A tryptophan in a loop of NAD(+) diphosphatase from Bacillota marked the site addressed here by a 75-residue helical minibinder. All structures and binding effects described are computational predictions, not measurements.

Target: MVCPTCGRRIYPRIIPAVIVGVTDGDRLLLTRYNRPGAYHALVAGFTEIGETLEETVRREVKEETGLDVEHVRYYKSQPWGIVDDLLAGFFCDVTGDTEIRMDDRELKEAVWTRREDIDGQPDNFSLTNEMMMLFKAGLEPKWRPESWMGFKT

Starting binder: SGHAEREALRLMAKSLREYNPDDPDVRRLISEIEAVMRQGPTREAVIELFRRFYRLLQYSPHVYEPAKFFIKYYA

Here is the predicted structure of the unmutated complex.
């Protein structure tokens, strides 16, 4: 893309967004707008300048739910076809207090949900729904210390 | 159900009013959102309105709440 005024090349800006499965053992943190008929979803948000994606994960979870997390682990990325952006899916584990603290004014709720109780979203092609179903099936990436020998086997 | 479609429209209209309610492009987009709401929103119409919304507000903090909703329910 070339600026029509100055002729310089313009590179499209991509602001990565994260989608986060927060786990407490066999429970997944689900969020929902507190409106009739709303479906469950996951914590999500945009990266701010100067953050790693892992820092974005921790910040967004803290902002939306008051929870502290650790063991941030990548699942997959996906181009966001609606707009020119990139989505990155992560899982992480809650640490310390598991009490959820939401801002009541945002008409949102969050709940710890056992694997068997997870209902998917109607749109089974979303990364959000994929991650929810992956956790339900027990197939989510789990925290492992890095092992260079494990990459070969 | 159409719940996600109606909520997406509501959030976009709210952000547009907070951003700049006197801007003609903002007023036109709000008017179109309200019309789609009355006619029974389809997923496709909502996605098209979101593309225009995002293009208009992408450099404003008012983009974030509707965009987060779209990540959760349309991504």
């Amino acid at each position: 893309m070339v600026c029509p005024t100055c002729g310089r090349r313009i590179y499209p800006r991509i602001i990565p967004a994260v989608i986060v499965g927060v786990t407490d053992g066999d429970r997944l943190l689900l969020t929902r707008y507190n409106r009739p008929g709303a479906y469950h979803a996951l914590v999500a948000g945009f990266t701010e300048i100067g953050e790693t994606l892992e820092e974005t994960v921790r910040r967004e979870v803290k902002e939306e739910t008051g929870l502290d997390v650790e063991h941030v682990r990548y699942y997959k990325s996906q181009p966001w076809g609606i707009v020119d952006d990139l989505l990155a899916g992560f899982f992480c584990d809650v640490t310390g207090d598991t009490e959820i603290r939401m801002d009541d004014r945002e008409l949102k709720e969050a709940v710890w949900t056992r694997r068997e109780d997870i209902d998917g979203q109607p749109d089974n092609f979303s990364l959000t729904n994929e991650m929810m179903m992956l956790f339900k099936a027990g197939l989510e990436p789990k925290w492992r210390p890095e092992s260079w020998m494990g990459f070969k086997t | 159900s159409g719940h996600a479609e109606r909520e997406a429209l509501r959030l976009m209209a709210k952000s547009l009013r907070e951003y700049n309610p006197d801007d003609p492009d903002v007023r036109r987009l709000i008017s179109e959102i309200e019309a789609v709401m009355r006619q029974g929103p389809t997923r496709e119409a909502v996605i098209e309105l979101f593309r225009r919304f995002y293009r208009l507000l992408q450099y404003s903090p008012h983009v974030y709440e509707p965009a987060k909703f779209f990540i959760k329910y349309y991504a």

Binder helix 4 lay across that tryptophan, target W80, and neighboring F46. Helix 3 met the target's I82–V83 loop, and helix 1 reached R35. The starting binder was the first baseline.

## Mutant 1

R51->V with I71->Y was computed to be strongly unfavorable. No reliable complex emerged. Binder R51 had hydrogen-bonded to the target's I82 backbone, which valine's side chain cannot do. I71 had nestled among target I19, A44, F46, W80 and L87, a hydrophobic pocket that tyrosine may have crowded.

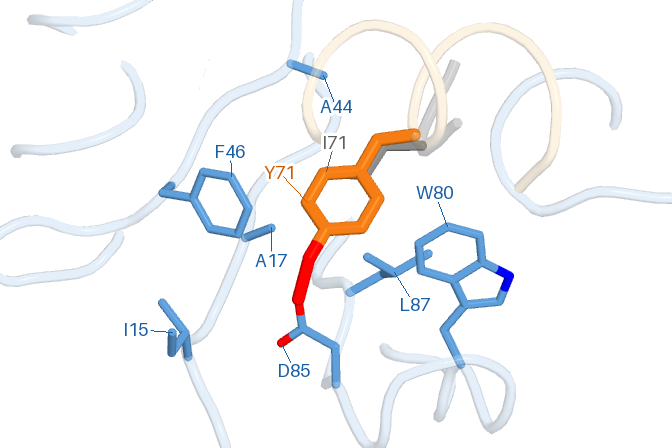
I71->Y near target A44, F46 and W80, with the old side chain gray, the new one orange and target residues blue. Each close-up shows one of several predicted models, with close polar atoms joined by dashes; the text counts only contacts that most of the models share.

## Mutant 2

H3->A, V63->A and K72->V together were expected to reduce affinity. Binder V72 touched target Y33 but lacked lysine's salt bridge to E64, while A3 lost histidine's hydrogen bond to the target's P36 backbone. Either loss could have mattered. Position 63 made no lasting contact before or after.

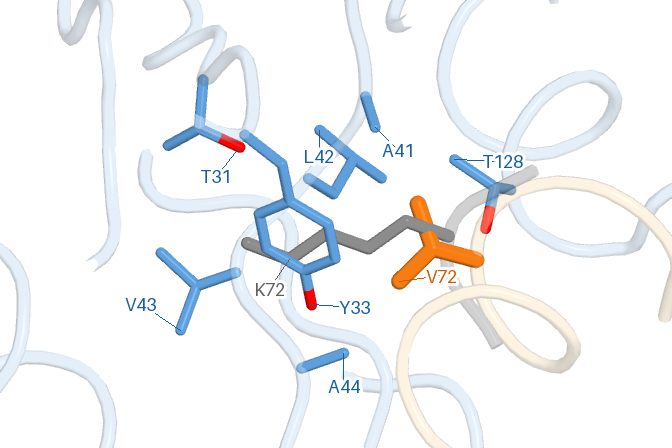
K72->V near target Y33, A41 and T128.

## Mutant 3

E7->D with Y59->F was predicted to be harmless. The shorter acid in helix 1 kept the salt bridge to target R35. Binder loop residue 59 still rested against target R13, suggesting that its hydroxyl was dispensable.

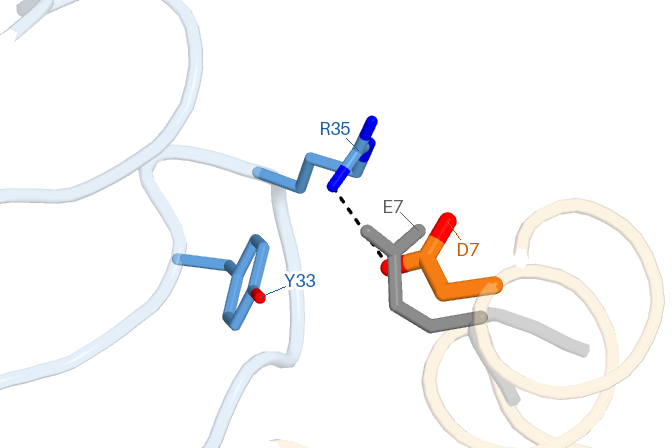
E7->D beside target Y33 and R35.

## Mutant 4

For E7->D with Y54->H, the predicted effect was neutral. Binder D7 again paired with target R35, and in helix 3, histidine took over tyrosine's contact with target V83.

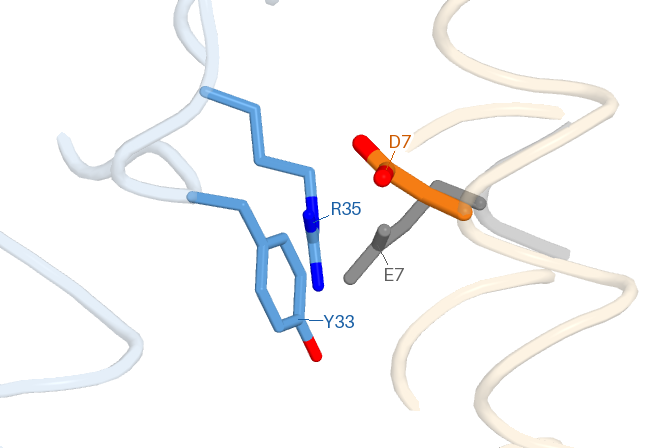
E7->D with target R35 and Y33.

## Mutant 5

The calculation disfavored F69->H with K72->F. It gave no dependable binding geometry, so the cause was uncertain. Binder F69 had leaned on target Y33, and a phenyl ring at 72 could not have replaced lysine's pairing with target E64.

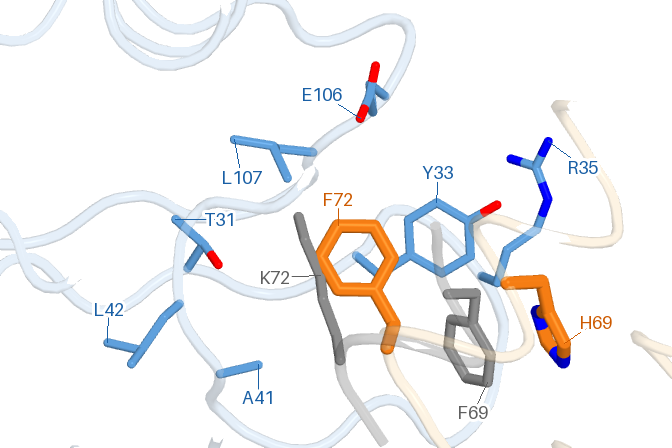
K72->F and F69->H near target Y33, A41 and L42.

## Mutant 6

E65->D, I71->K and Y74->F were predicted to be very harmful together. The binder could not be placed with confidence. Its E65 and Y74 had only grazed the target, so the likeliest cause was a charge introduced into the hydrophobic pocket at 71.

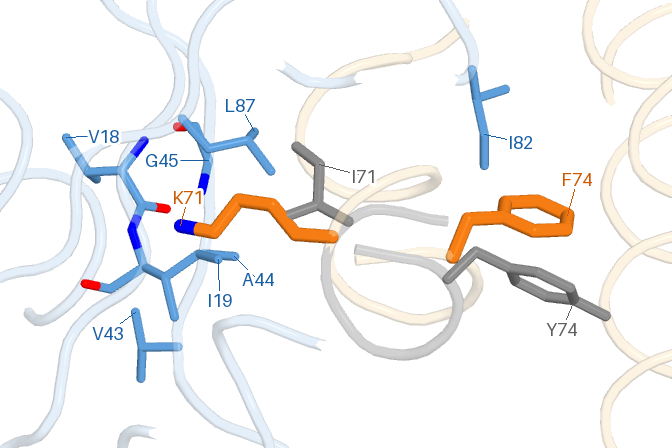
I71->K and Y74->F, overlaid on the baseline's pose, near target I19, A44, I82 and L87.

## Mutant 7

The predicted effect of R51->I, Y59->W and I71->F was negative. The complex was too uncertain to interpret. Losing arginine's hydrogen bond to target I82, or fitting larger rings against target R13 and into the pocket, could each have contributed.

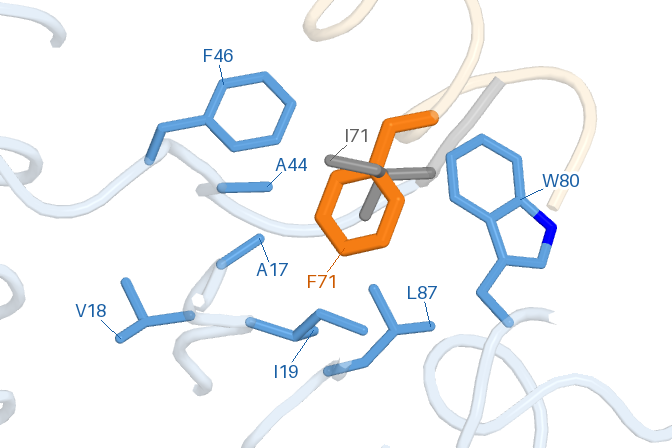
I71->F among target A17, F46, W80 and L87.

## Mutant 8

H62->E, V63->F and I71->L, all in helix 4, were computed to be favorable. Binder F63 reached target F46, which valine had not. L71 kept target A44, F46 and W80, exchanging I19 and L87 for A17 and G45. Position 62 stayed free of persistent contacts. Better hydrophobic packing was a plausible explanation, though no mutation was isolated. This became the baseline.

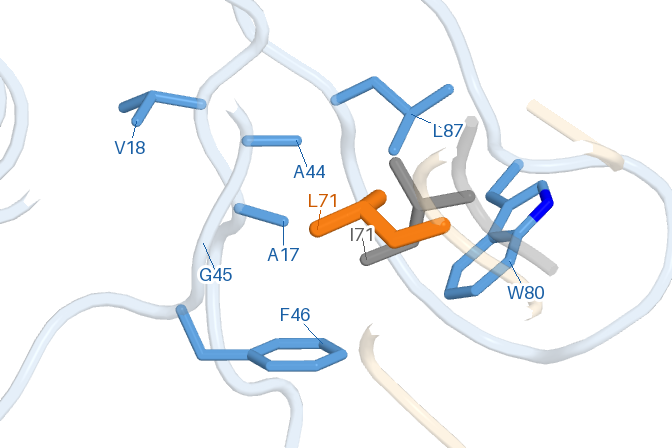
I71->L among target A17, A44, G45, F46 and W80.

## Mutant 9

L71->R with K72->Y was expected to reduce affinity sharply. No trustworthy arrangement was found. The pair put a charge at the binder's hydrophobic anchor and removed the neighboring lysine, which had bonded to target T31, E64 and the L42 backbone.

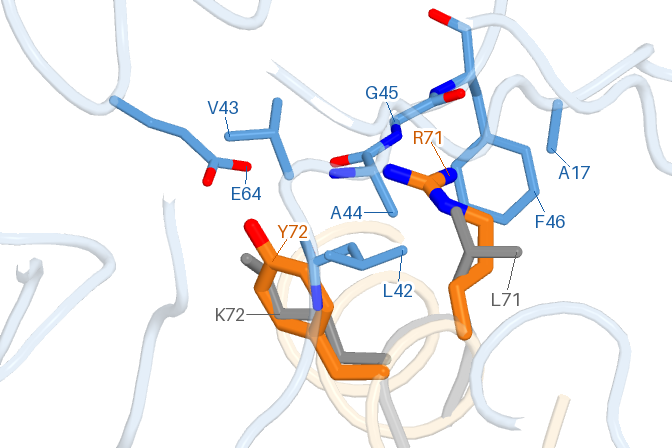
K72->Y and L71->R, superimposed on the baseline's pose, near target L42, A44, F46 and E64.

## Mutant 10

Q58->R with K68->R left predicted affinity about unchanged. Binder loop position 58 still only brushed target R13 and I15. K68 had paired with target E60, E64 and E106, whereas arginine kept just E60. Retaining a positive charge near this acidic patch may have sufficed.

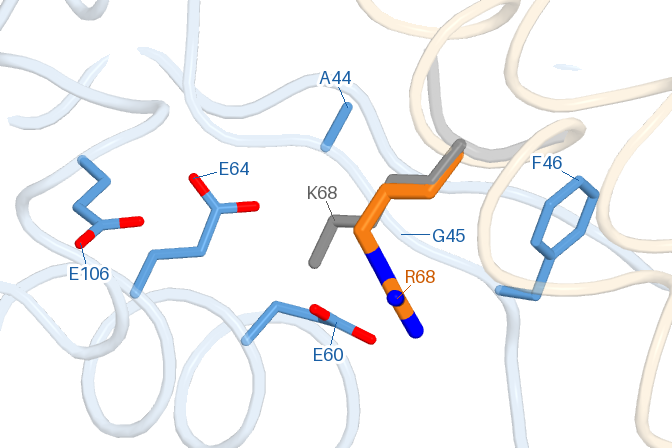
K68->R facing target E60, E64 and E106.

## Mutant 11

R51->P with Y54->K was disfavored by the calculation. Proline lost the hydrogen bond to target I82 and may have distorted helix 3. Binder K54 bonded to the target's V83 and D84 backbone instead of D85. Packing against target W80 and F46 also thinned.

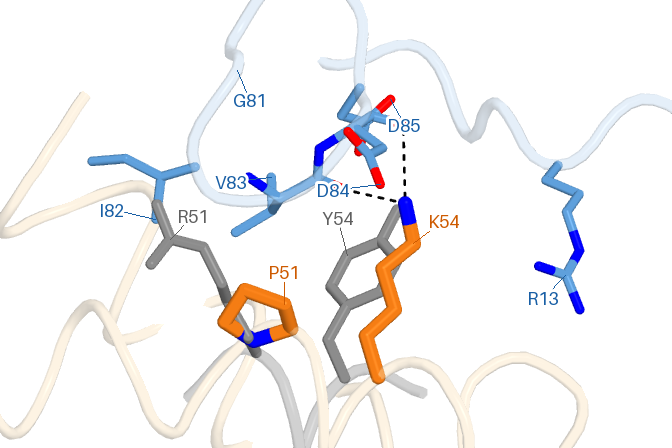
Y54->K and R51->P along target I82, V83, D84 and D85.

## Mutant 12

G2->Y with A4->I was predicted to be helpful. In helix 1, A4 had scarcely reached target Y39, while the larger isoleucine settled against A38 and Y39. Binder E7 also gained a hydrogen bond to target Y33. Y2 made no persistent contact, making I4 the likelier contributor. Both mutations entered the baseline.

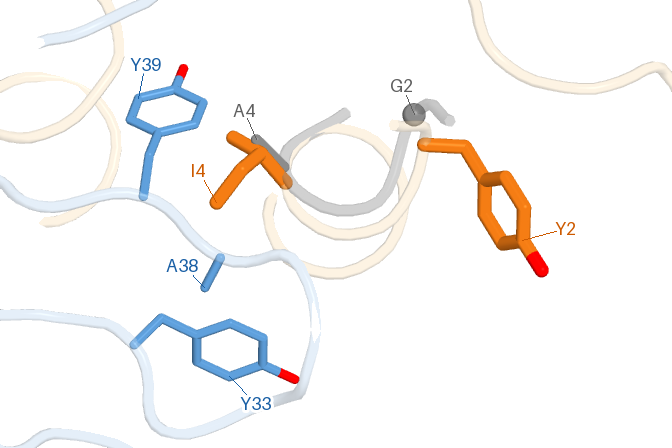
A4->I and G2->Y near target Y33, A38 and Y39.

## Mutant 13

I4->L, Y54->L and F69->M were computed to be unfavorable. Binder L4 shifted from target A38 to G37 while keeping Y39, and M69 still met target Y33. L54 retained target V83 but lost the hydrogen bond to the D84 backbone. Hydrogen bonds to target Y33, Q121 and T128 also disappeared, so the cost may have been distributed.

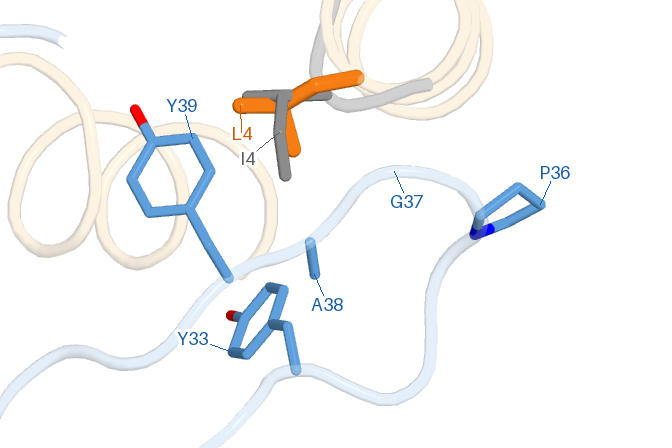
I4->L beside target G37, A38 and Y39.

## Mutant 14

For F50->M, F70->V and Y73->L, the predicted effect was strongly negative. Binder M50 no longer reached target W80, though V70 still did. L73 gave up tyrosine's packing against target Y33, Y39 and A41. Removing these aromatic rings together probably left the interface poorly filled.

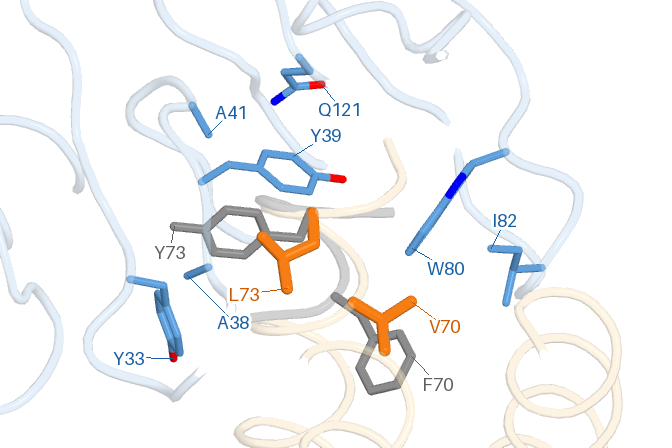
Y73->L and F70->V near target Y33, Y39, A41 and W80.

## Mutant 15

The calculation heavily disfavored R51->Y with Y54->R. Yet binder Y51 hydrogen-bonded to the target's G81 and I82 backbone, and R54 formed a salt bridge with target D85. Binder F50 lost target W80, but the contacts did not readily explain so large a penalty.

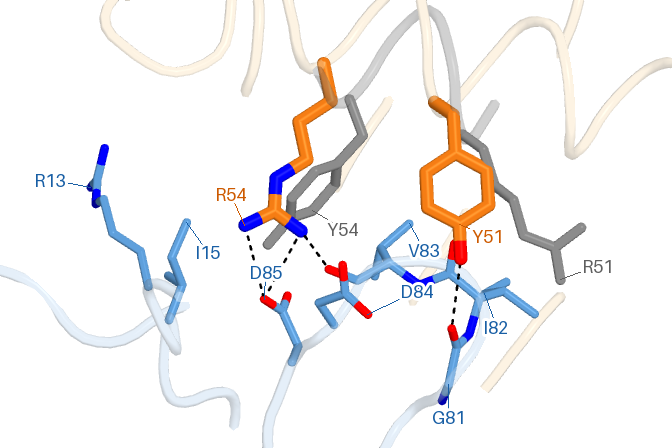
Y54->R and R51->Y along target G81, I82, V83 and D85.

## Mutant 16

R10->M with K72->Y was predicted to be harmful. Binder position 10 had no lasting contact in either form. Y72 packed against target Y33, A41, A44 and L107, but offered E64 only a hydrogen bond in place of a salt bridge, and lost the bonds to T31 and L42. Extra packing apparently could not replace lysine's charged interactions.

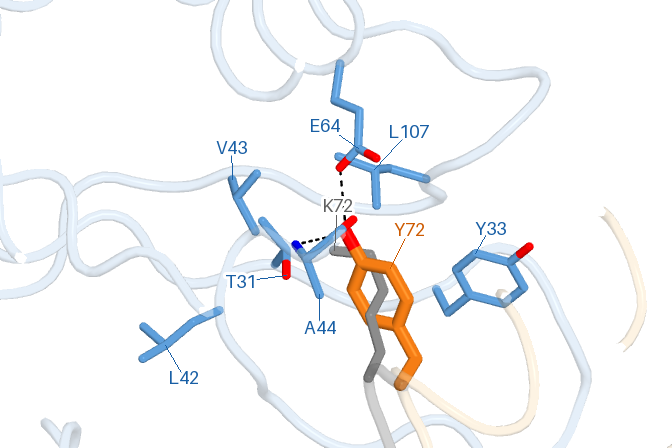
K72->Y among target T31, Y33, A44, E64 and L107.

## Mutant 17

Y64->K with A67->G was expected to enhance affinity. Both helix 4 residues had packed against target F46. Binder K64 instead formed salt bridges with target E63 and E106, while G67 only skimmed F46 and W80. Charge pairing plausibly outweighed the lost packing, although glycine's share was unresolved. Both mutations were kept.

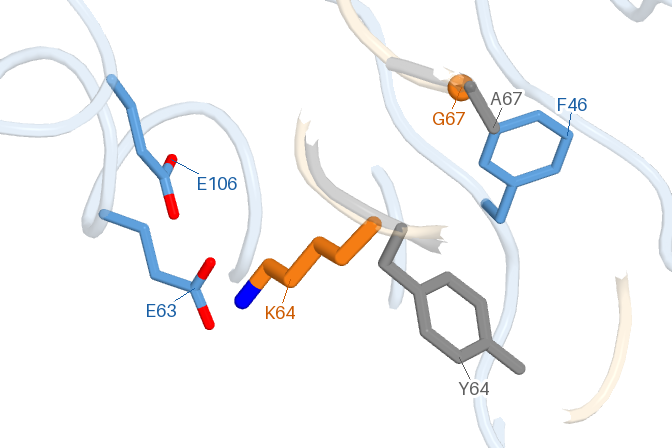
Y64->K and A67->G near target F46, E63 and E106.

## What the predictions favor

Mutant 17 was the best design overall, computed to be far more favorable than the start, with a confidently modelled interface. It carried G2->Y, A4->I, H62->E, V63->F, Y64->K, A67->G and I71->L.

Final binder: SYHIEREALRLMAKSLREYNPDDPDVRRLISEIEAVMRQGPTREAVIELFRRFYRLLQYSPEFKEPGKFFLKYYA

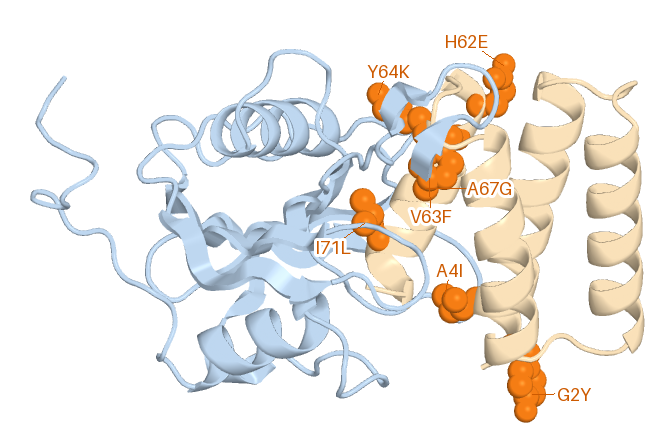
The final complex, with the target pale blue, the binder pale orange and side chains that differ from the start as orange spheres.

Mutations always came in groups, so preferences at single positions remain inferences. The predictions favor an aliphatic anchor, leucine or isoleucine, at binder position 71, between target A44, F46 and W80. Around it they favor aromatic rings: binder F50 and F70 against W80, F63 against F46, and Y73 against Y33 and Y39.

The target's acidic patch of E60, E63, E64 and E106 suits positive charges at binder positions 64, 68 and 72, especially lysine at 72. At the edges, the predictions favor binder R51 bonding to the target's I82 backbone, tyrosine or histidine at 54 against V83, isoleucine at 4 beside A38, and an acid at 7 facing R35.

They argue against charged or aromatic residues at binder position 71, uncharged replacements for K72, replacing R51, and stripping several interface rings at once.